Biochemist: One target glutamate sits where the heavy and light chains of this antibody Fv meet. The target is a phage tail assembly protein from Arcobacteraceae, or possibly one domain of it.

Target sequence: MSNTVKLKAKLDDVIIELEGELKVGGKPVSKIIMRQPLIKDIKLVNHIEDEIENNATLIANLTGHTVEEIESLPTHIFEALIEGLQSFQSSKEVMS

Starting Fv: VH: EVQLVESGGGLVQPGGSLRLSCAASGFSVSDSYIHWVRQAPGKGLEWVASILAVLDDTYYADSVKGRFTISADTSKNTAYLQMNSLRAEDTAVYYCARSNMYVYGAPFDYWGQGTLVTVSS VL: DIQMTQSPSSLSASVGDRVTITCRASQSVSFILAWYQQKPGKAPKLLIYSNTKLQSGVPSRFSGSRSGTDFTLTISSLQPEDFATYYCQQEYKGGIYTFGQGTKVEIK

Structural biologist: That is Glu51. Target residues go unprefixed, H: and L: mark the antibody's heavy and light chains, and numbering is sequential along each chain. All structures and binding outcomes here are computed predictions, not measurements.

Biochemist: The starting Fv is our template, the design to beat. What does L:Tyr49→Ser do to a framework position resting on Gln86?

Structural biologist: Predicted affinity rises, and the edit joins the template. Serine only grazes Gln86, and H:Tyr102 loses contact with Gln89. The contacts don't explain the gain, though the ring may have crowded the helix.

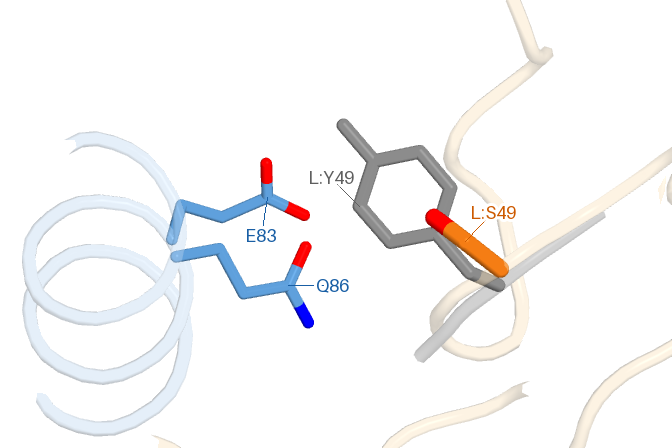
L:Tyr49→Ser near Glu83 and Gln86, with the old side chain gray, the new one orange and target residues blue. Throughout, dashed lines are the polar contacts of just the one model drawn; the description keeps to bonds found in a majority of the models.

Biochemist: In CDR-H3, H:Gly105 just brushes Glu51. How does H:Gly105→Arg fare?

Structural biologist: It scores far below the template. Arginine finds no stable partner, and L:Gly94 loses its backbone hydrogen bond to Glu49. The loop may be unable to accommodate it.

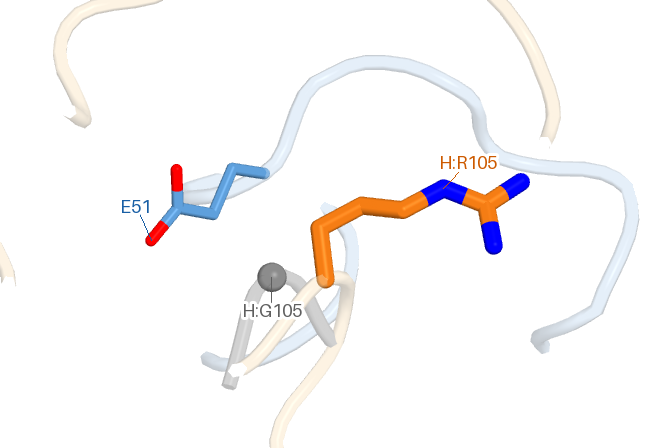
H:Gly105→Arg beside Glu51.

Biochemist: And H:Gly105→Ala, at the same spot by Glu51?

Structural biologist: The calculation strongly disfavors it. Alanine presses against Glu51, but the same bond to Glu49 disappears. Even a methyl group seems too much.

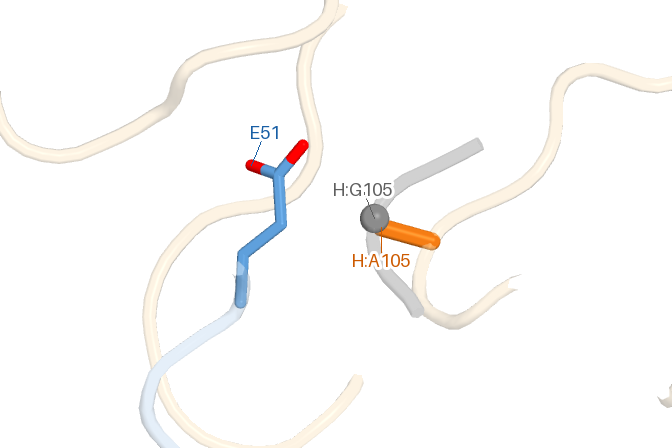
H:Gly105→Ala beside Glu51.

Biochemist: What about giving Glu51 a polar neighbor with H:Gly105→Ser?

Structural biologist: Predicted affinity falls steeply, so glycine stays. Serine touches Glu51, which loses its hydrogen bond to the backbone of L:Phe31. All three replacements bring H:Tyr104 against Glu49, suggesting that any side chain here rearranges the loop.

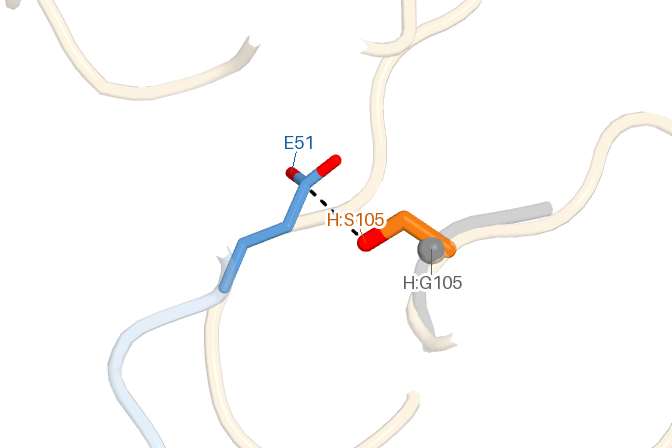
H:Gly105→Ser beside Glu51.

Biochemist: L:Ser50, in CDR-L2, lies at the fringe of Glu79 and Glu83. What comes of L:Ser50→Thr?

Structural biologist: This design is predicted to bind more tightly and becomes the template. Threonine nestles against Glu79, Ile82 and Glu83 and hydrogen-bonds to Glu83 and Gln86. Nearby, L:Asn51 gains a bond to Glu79 and L:Ile32 reaches Ile82. A methyl alongside a hydroxyl probably suits this partly greasy, partly polar helix face.

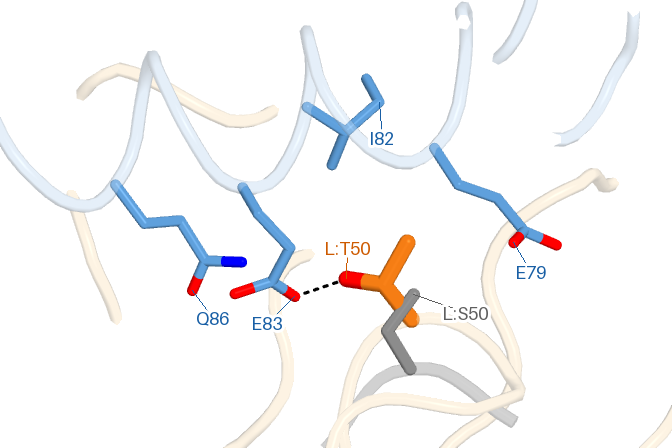
L:Ser50→Thr with Glu79, Ile82, Glu83 and Gln86.

Biochemist: The next round pairs H:Val54→Gly with L:Ile32→Tyr. The valine leans on Ile39, while the isoleucine contacts Glu51 and Ile82 and bonds to Glu51 through its backbone. The result?

Structural biologist: The pair is predicted to weaken binding greatly and is dropped. Glycine lets go of Ile39. Tyrosine meets Glu51 and Phe78 but leaves Ile82, and both it and L:Phe31 lose their backbone bonds to Glu51. Either edit could be responsible.

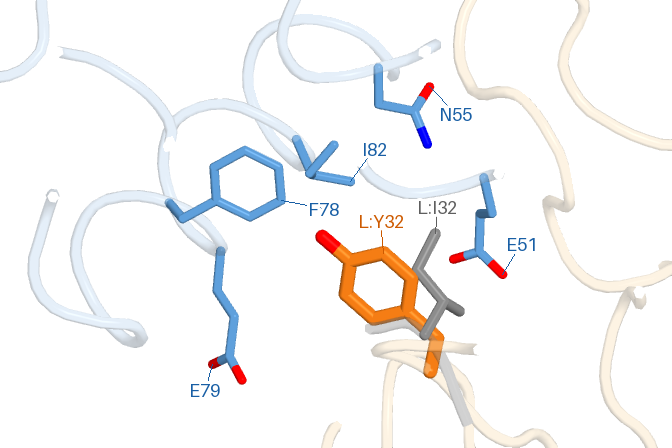
L:Ile32→Tyr with Glu51, Phe78 and Ile82.

Biochemist: How about H:Met101→Glu with L:Ser30→Tyr? The methionine lies against Ile42, and the serine skims Glu51.

Structural biologist: Together they score far below the template. Glutamate hardly reaches Ile42 or Ser90, and tyrosine holds no lasting contact. Putting a charge beside nonpolar Ile42 is a plausible cost, but the two effects can't be separated.

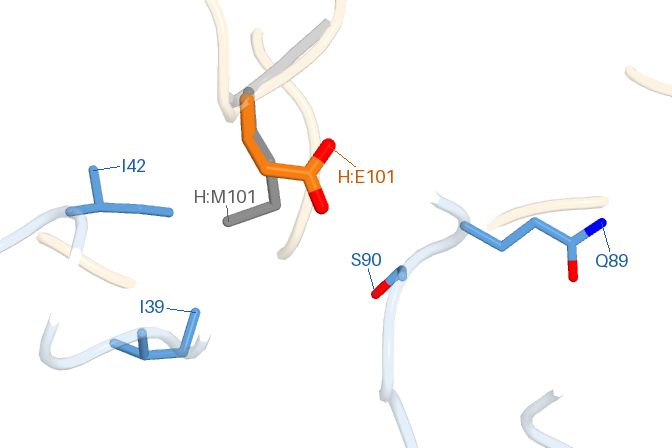
H:Met101→Glu with Ile39, Ile42, Gln89 and Ser90.

Biochemist: H:Ser28 makes glancing contact with Val94, and H:Leu55 rests on Lys43. What follows from H:Ser28→Thr plus H:Leu55→Glu?

Structural biologist: Predicted affinity falls, and neither is kept. Threonine picks up Lys92, while glutamate stays against Lys43 without forming a salt bridge. An opposite charge may offer less than leucine's nonpolar surface, although the threonine could also be at fault.

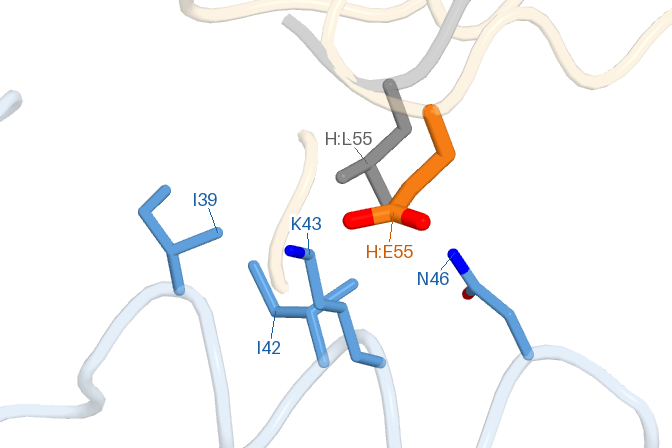
H:Leu55→Glu with Ile39, Ile42, Lys43 and Asn46.

Biochemist: Then come L:Phe31→Met and L:Asn51→Leu. The ring contacts Ile52, Thr75, Phe78 and Glu79, and the asparagine hydrogen-bonds to Glu79.

Structural biologist: The calculation disfavors this pair, so the template stands. Methionine keeps the ring's partners except Thr75. Leucine touches Glu79 and Ile82 but cannot make the hydrogen bond, and L:Ile32 slips off Ile82. Losing the ring, the amide or both may matter.

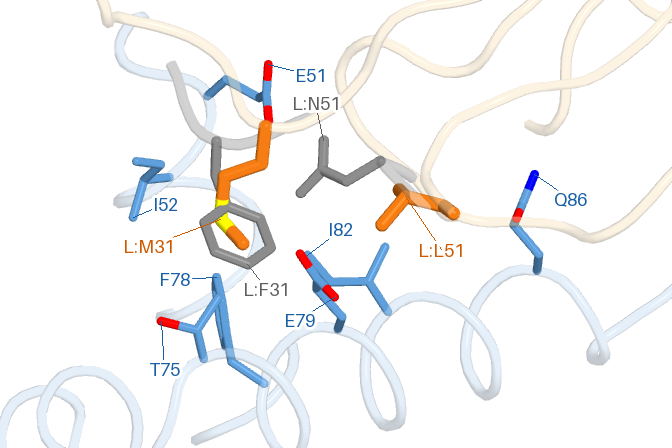
L:Phe31→Met and L:Asn51→Leu with Ile52, Thr75, Phe78, Glu79 and Ile82.

Biochemist: What does L:Ile32→Phe do alone, where isoleucine spans Glu51 and Ile82?

Structural biologist: That variant is predicted to bind more weakly, so isoleucine remains. Phenylalanine keeps both partners, but L:Thr50 loses Ile82, and neither it nor L:Ser49 still bonds to Glu83. An aromatic ring here probably displaces its neighbors, which would also fit the tyrosine round.

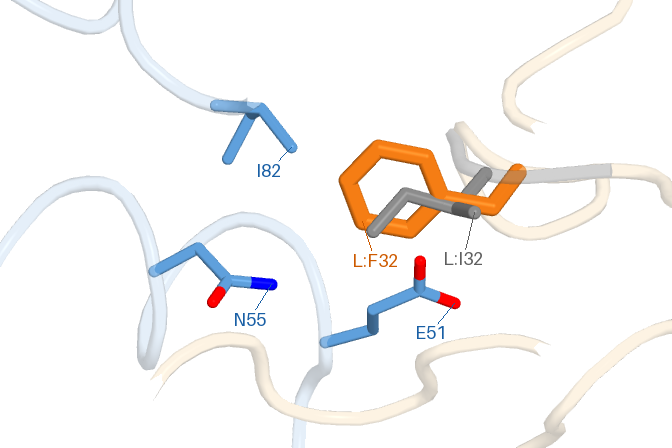
L:Ile32→Phe with Glu51, Asn55 and Ile82.

Biochemist: H:Tyr104 lies against Glu51 and Asn54, with its backbone hydrogen-bonded to Asn55. What happens with H:Tyr104→Pro?

Structural biologist: Predicted affinity falls sharply, and the edit is discarded. Only the Asn54 contact survives. Proline lacks a backbone NH and restricts the loop's shape, either of which could cost the bond to Asn55.

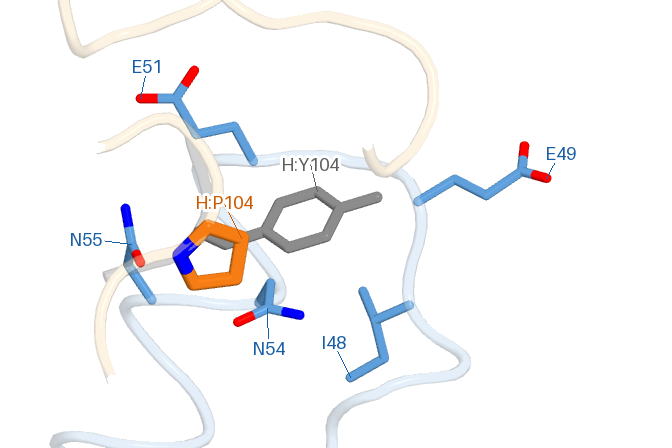
H:Tyr104→Pro with Glu51, Asn54 and Asn55.

Biochemist: Now take H:Gly26→Leu with H:Tyr102→Trp. The glycine is marginally in touch with Val94, and the tyrosine sits among Pro37, Ile42 and Phe88.

Structural biologist: The pair scores above the template, and both edits carry forward. Tryptophan keeps Pro37 and Ile42, exchanging Phe88 for Leu38 and Leu85, while leucine has no consistent target contact. The larger ring plausibly fills this hydrophobic pocket better, but neither edit is tested alone.

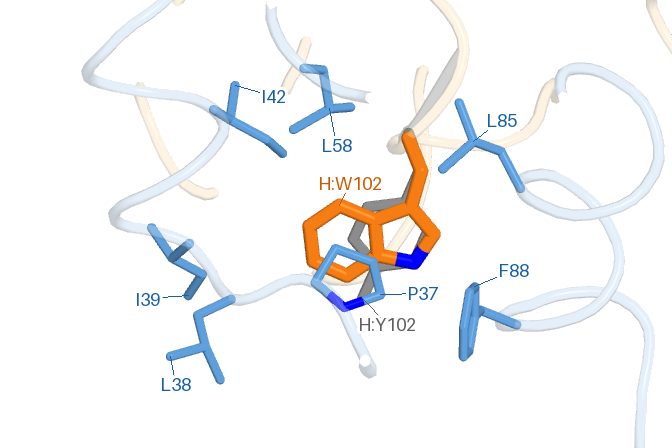
H:Tyr102→Trp with Pro37, Leu38, Ile42, Leu85 and Phe88.

Biochemist: Back at the tyrosine beside Glu51, Asn54 and Asn55, how does H:Tyr104→Arg compare?

Structural biologist: It scores about level with the template, which keeps tyrosine. Arginine preserves those contacts, including the backbone bond to Asn55, and adds hydrogen bonds to the backbones of Asn46 and Ile48 without evident benefit. Set beside proline, this suggests that the backbone bond and side-chain reach matter more than aromaticity.

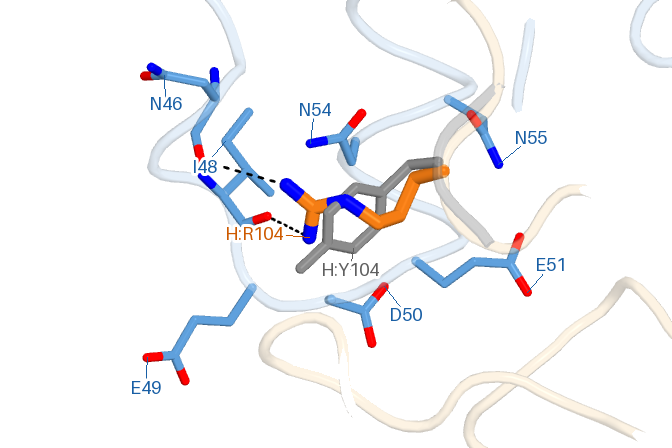
H:Tyr104→Arg with Asn46, Ile48, Glu51, Asn54 and Asn55.

Biochemist: H:Ala106 only just reaches Gln86. What about H:Ala106→Ile?

Structural biologist: It is predicted to weaken binding substantially, so alanine stays. Isoleucine makes fuller contact with Gln86, while L:Asn51 loses its packing against Glu79. That hardly explains so large a drop, but a branched side chain may strain the loop.

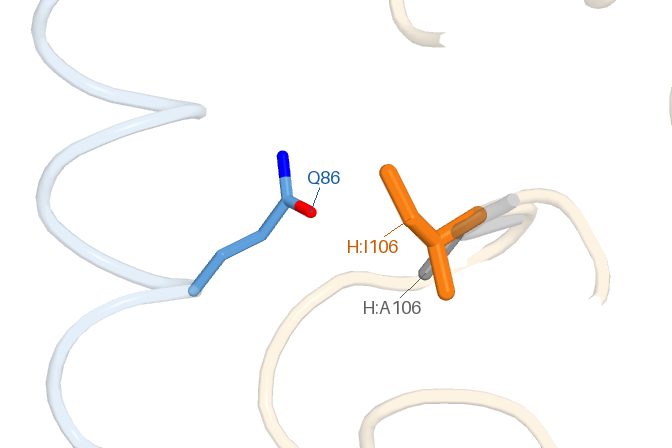
H:Ala106→Ile beside Gln86.

Biochemist: And L:Lys53→Met, where lysine lies along Glu83?

Structural biologist: Predicted affinity is essentially unchanged, and lysine is retained. Methionine spreads over Glu79, Ala80 and Glu83. Perhaps the added packing offsets the lost charge, or the position contributes little.

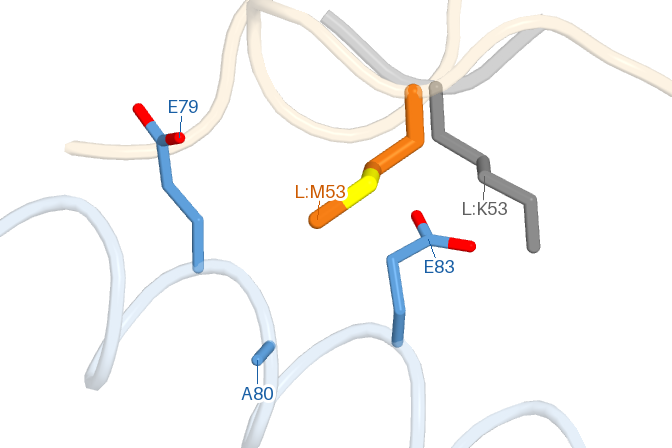
L:Lys53→Met with Glu79, Ala80 and Glu83.

Biochemist: Which design comes out best overall?

Structural biologist: The one carrying L:Tyr49→Ser, L:Ser50→Thr, H:Gly26→Leu and H:Tyr102→Trp. It scores far above the start, with a confidently predicted interface.

Final Fv: VH: EVQLVESGGGLVQPGGSLRLSCAASLFSVSDSYIHWVRQAPGKGLEWVASILAVLDDTYYADSVKGRFTISADTSKNTAYLQMNSLRAEDTAVYYCARSNMWVYGAPFDYWGQGTLVTVSS VL: DIQMTQSPSSLSASVGDRVTITCRASQSVSFILAWYQQKPGKAPKLLISTNTKLQSGVPSRFSGSRSGTDFTLTISSLQPEDFATYYCQQEYKGGIYTFGQGTKVEIK

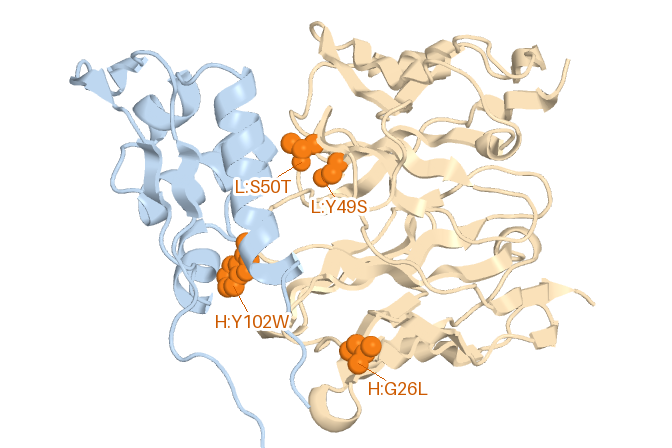
The final complex, with the target pale blue, the antibody pale orange and side chains that differ from the start as orange spheres.

Biochemist: So what does this target want from a binder?

Structural biologist: The predictions favor hydrophobic side chains over its nonpolar patch. H:Trp102 sits among Pro37, Leu38, Ile42 and Leu85, with H:Val103 on Ile82 and Leu85, and H:Val54, H:Leu55 and H:Met101 covering Ile39 and Ile42. Along Glu79, Glu83 and Gln86, they favor small hydrogen-bonding residues, namely L:Ser49, L:Thr50 and probably L:Asn51. Around Glu51, the best design uses L:Phe31 and L:Ile32 for packing, and backbone bonds link L:Phe31 to Glu51, L:Gly94 to Glu49 and H:Tyr104 to Asn55. Arginine is tolerated in place of H:Tyr104, as is methionine for L:Lys53.

The calculation disfavors replacing H:Gly105, adding bulk at H:Ala106, swapping H:Tyr104 for proline and putting a ring at L:Ile32. An added contact alone is no sign of tighter predicted binding, so check what each edit costs its neighbors.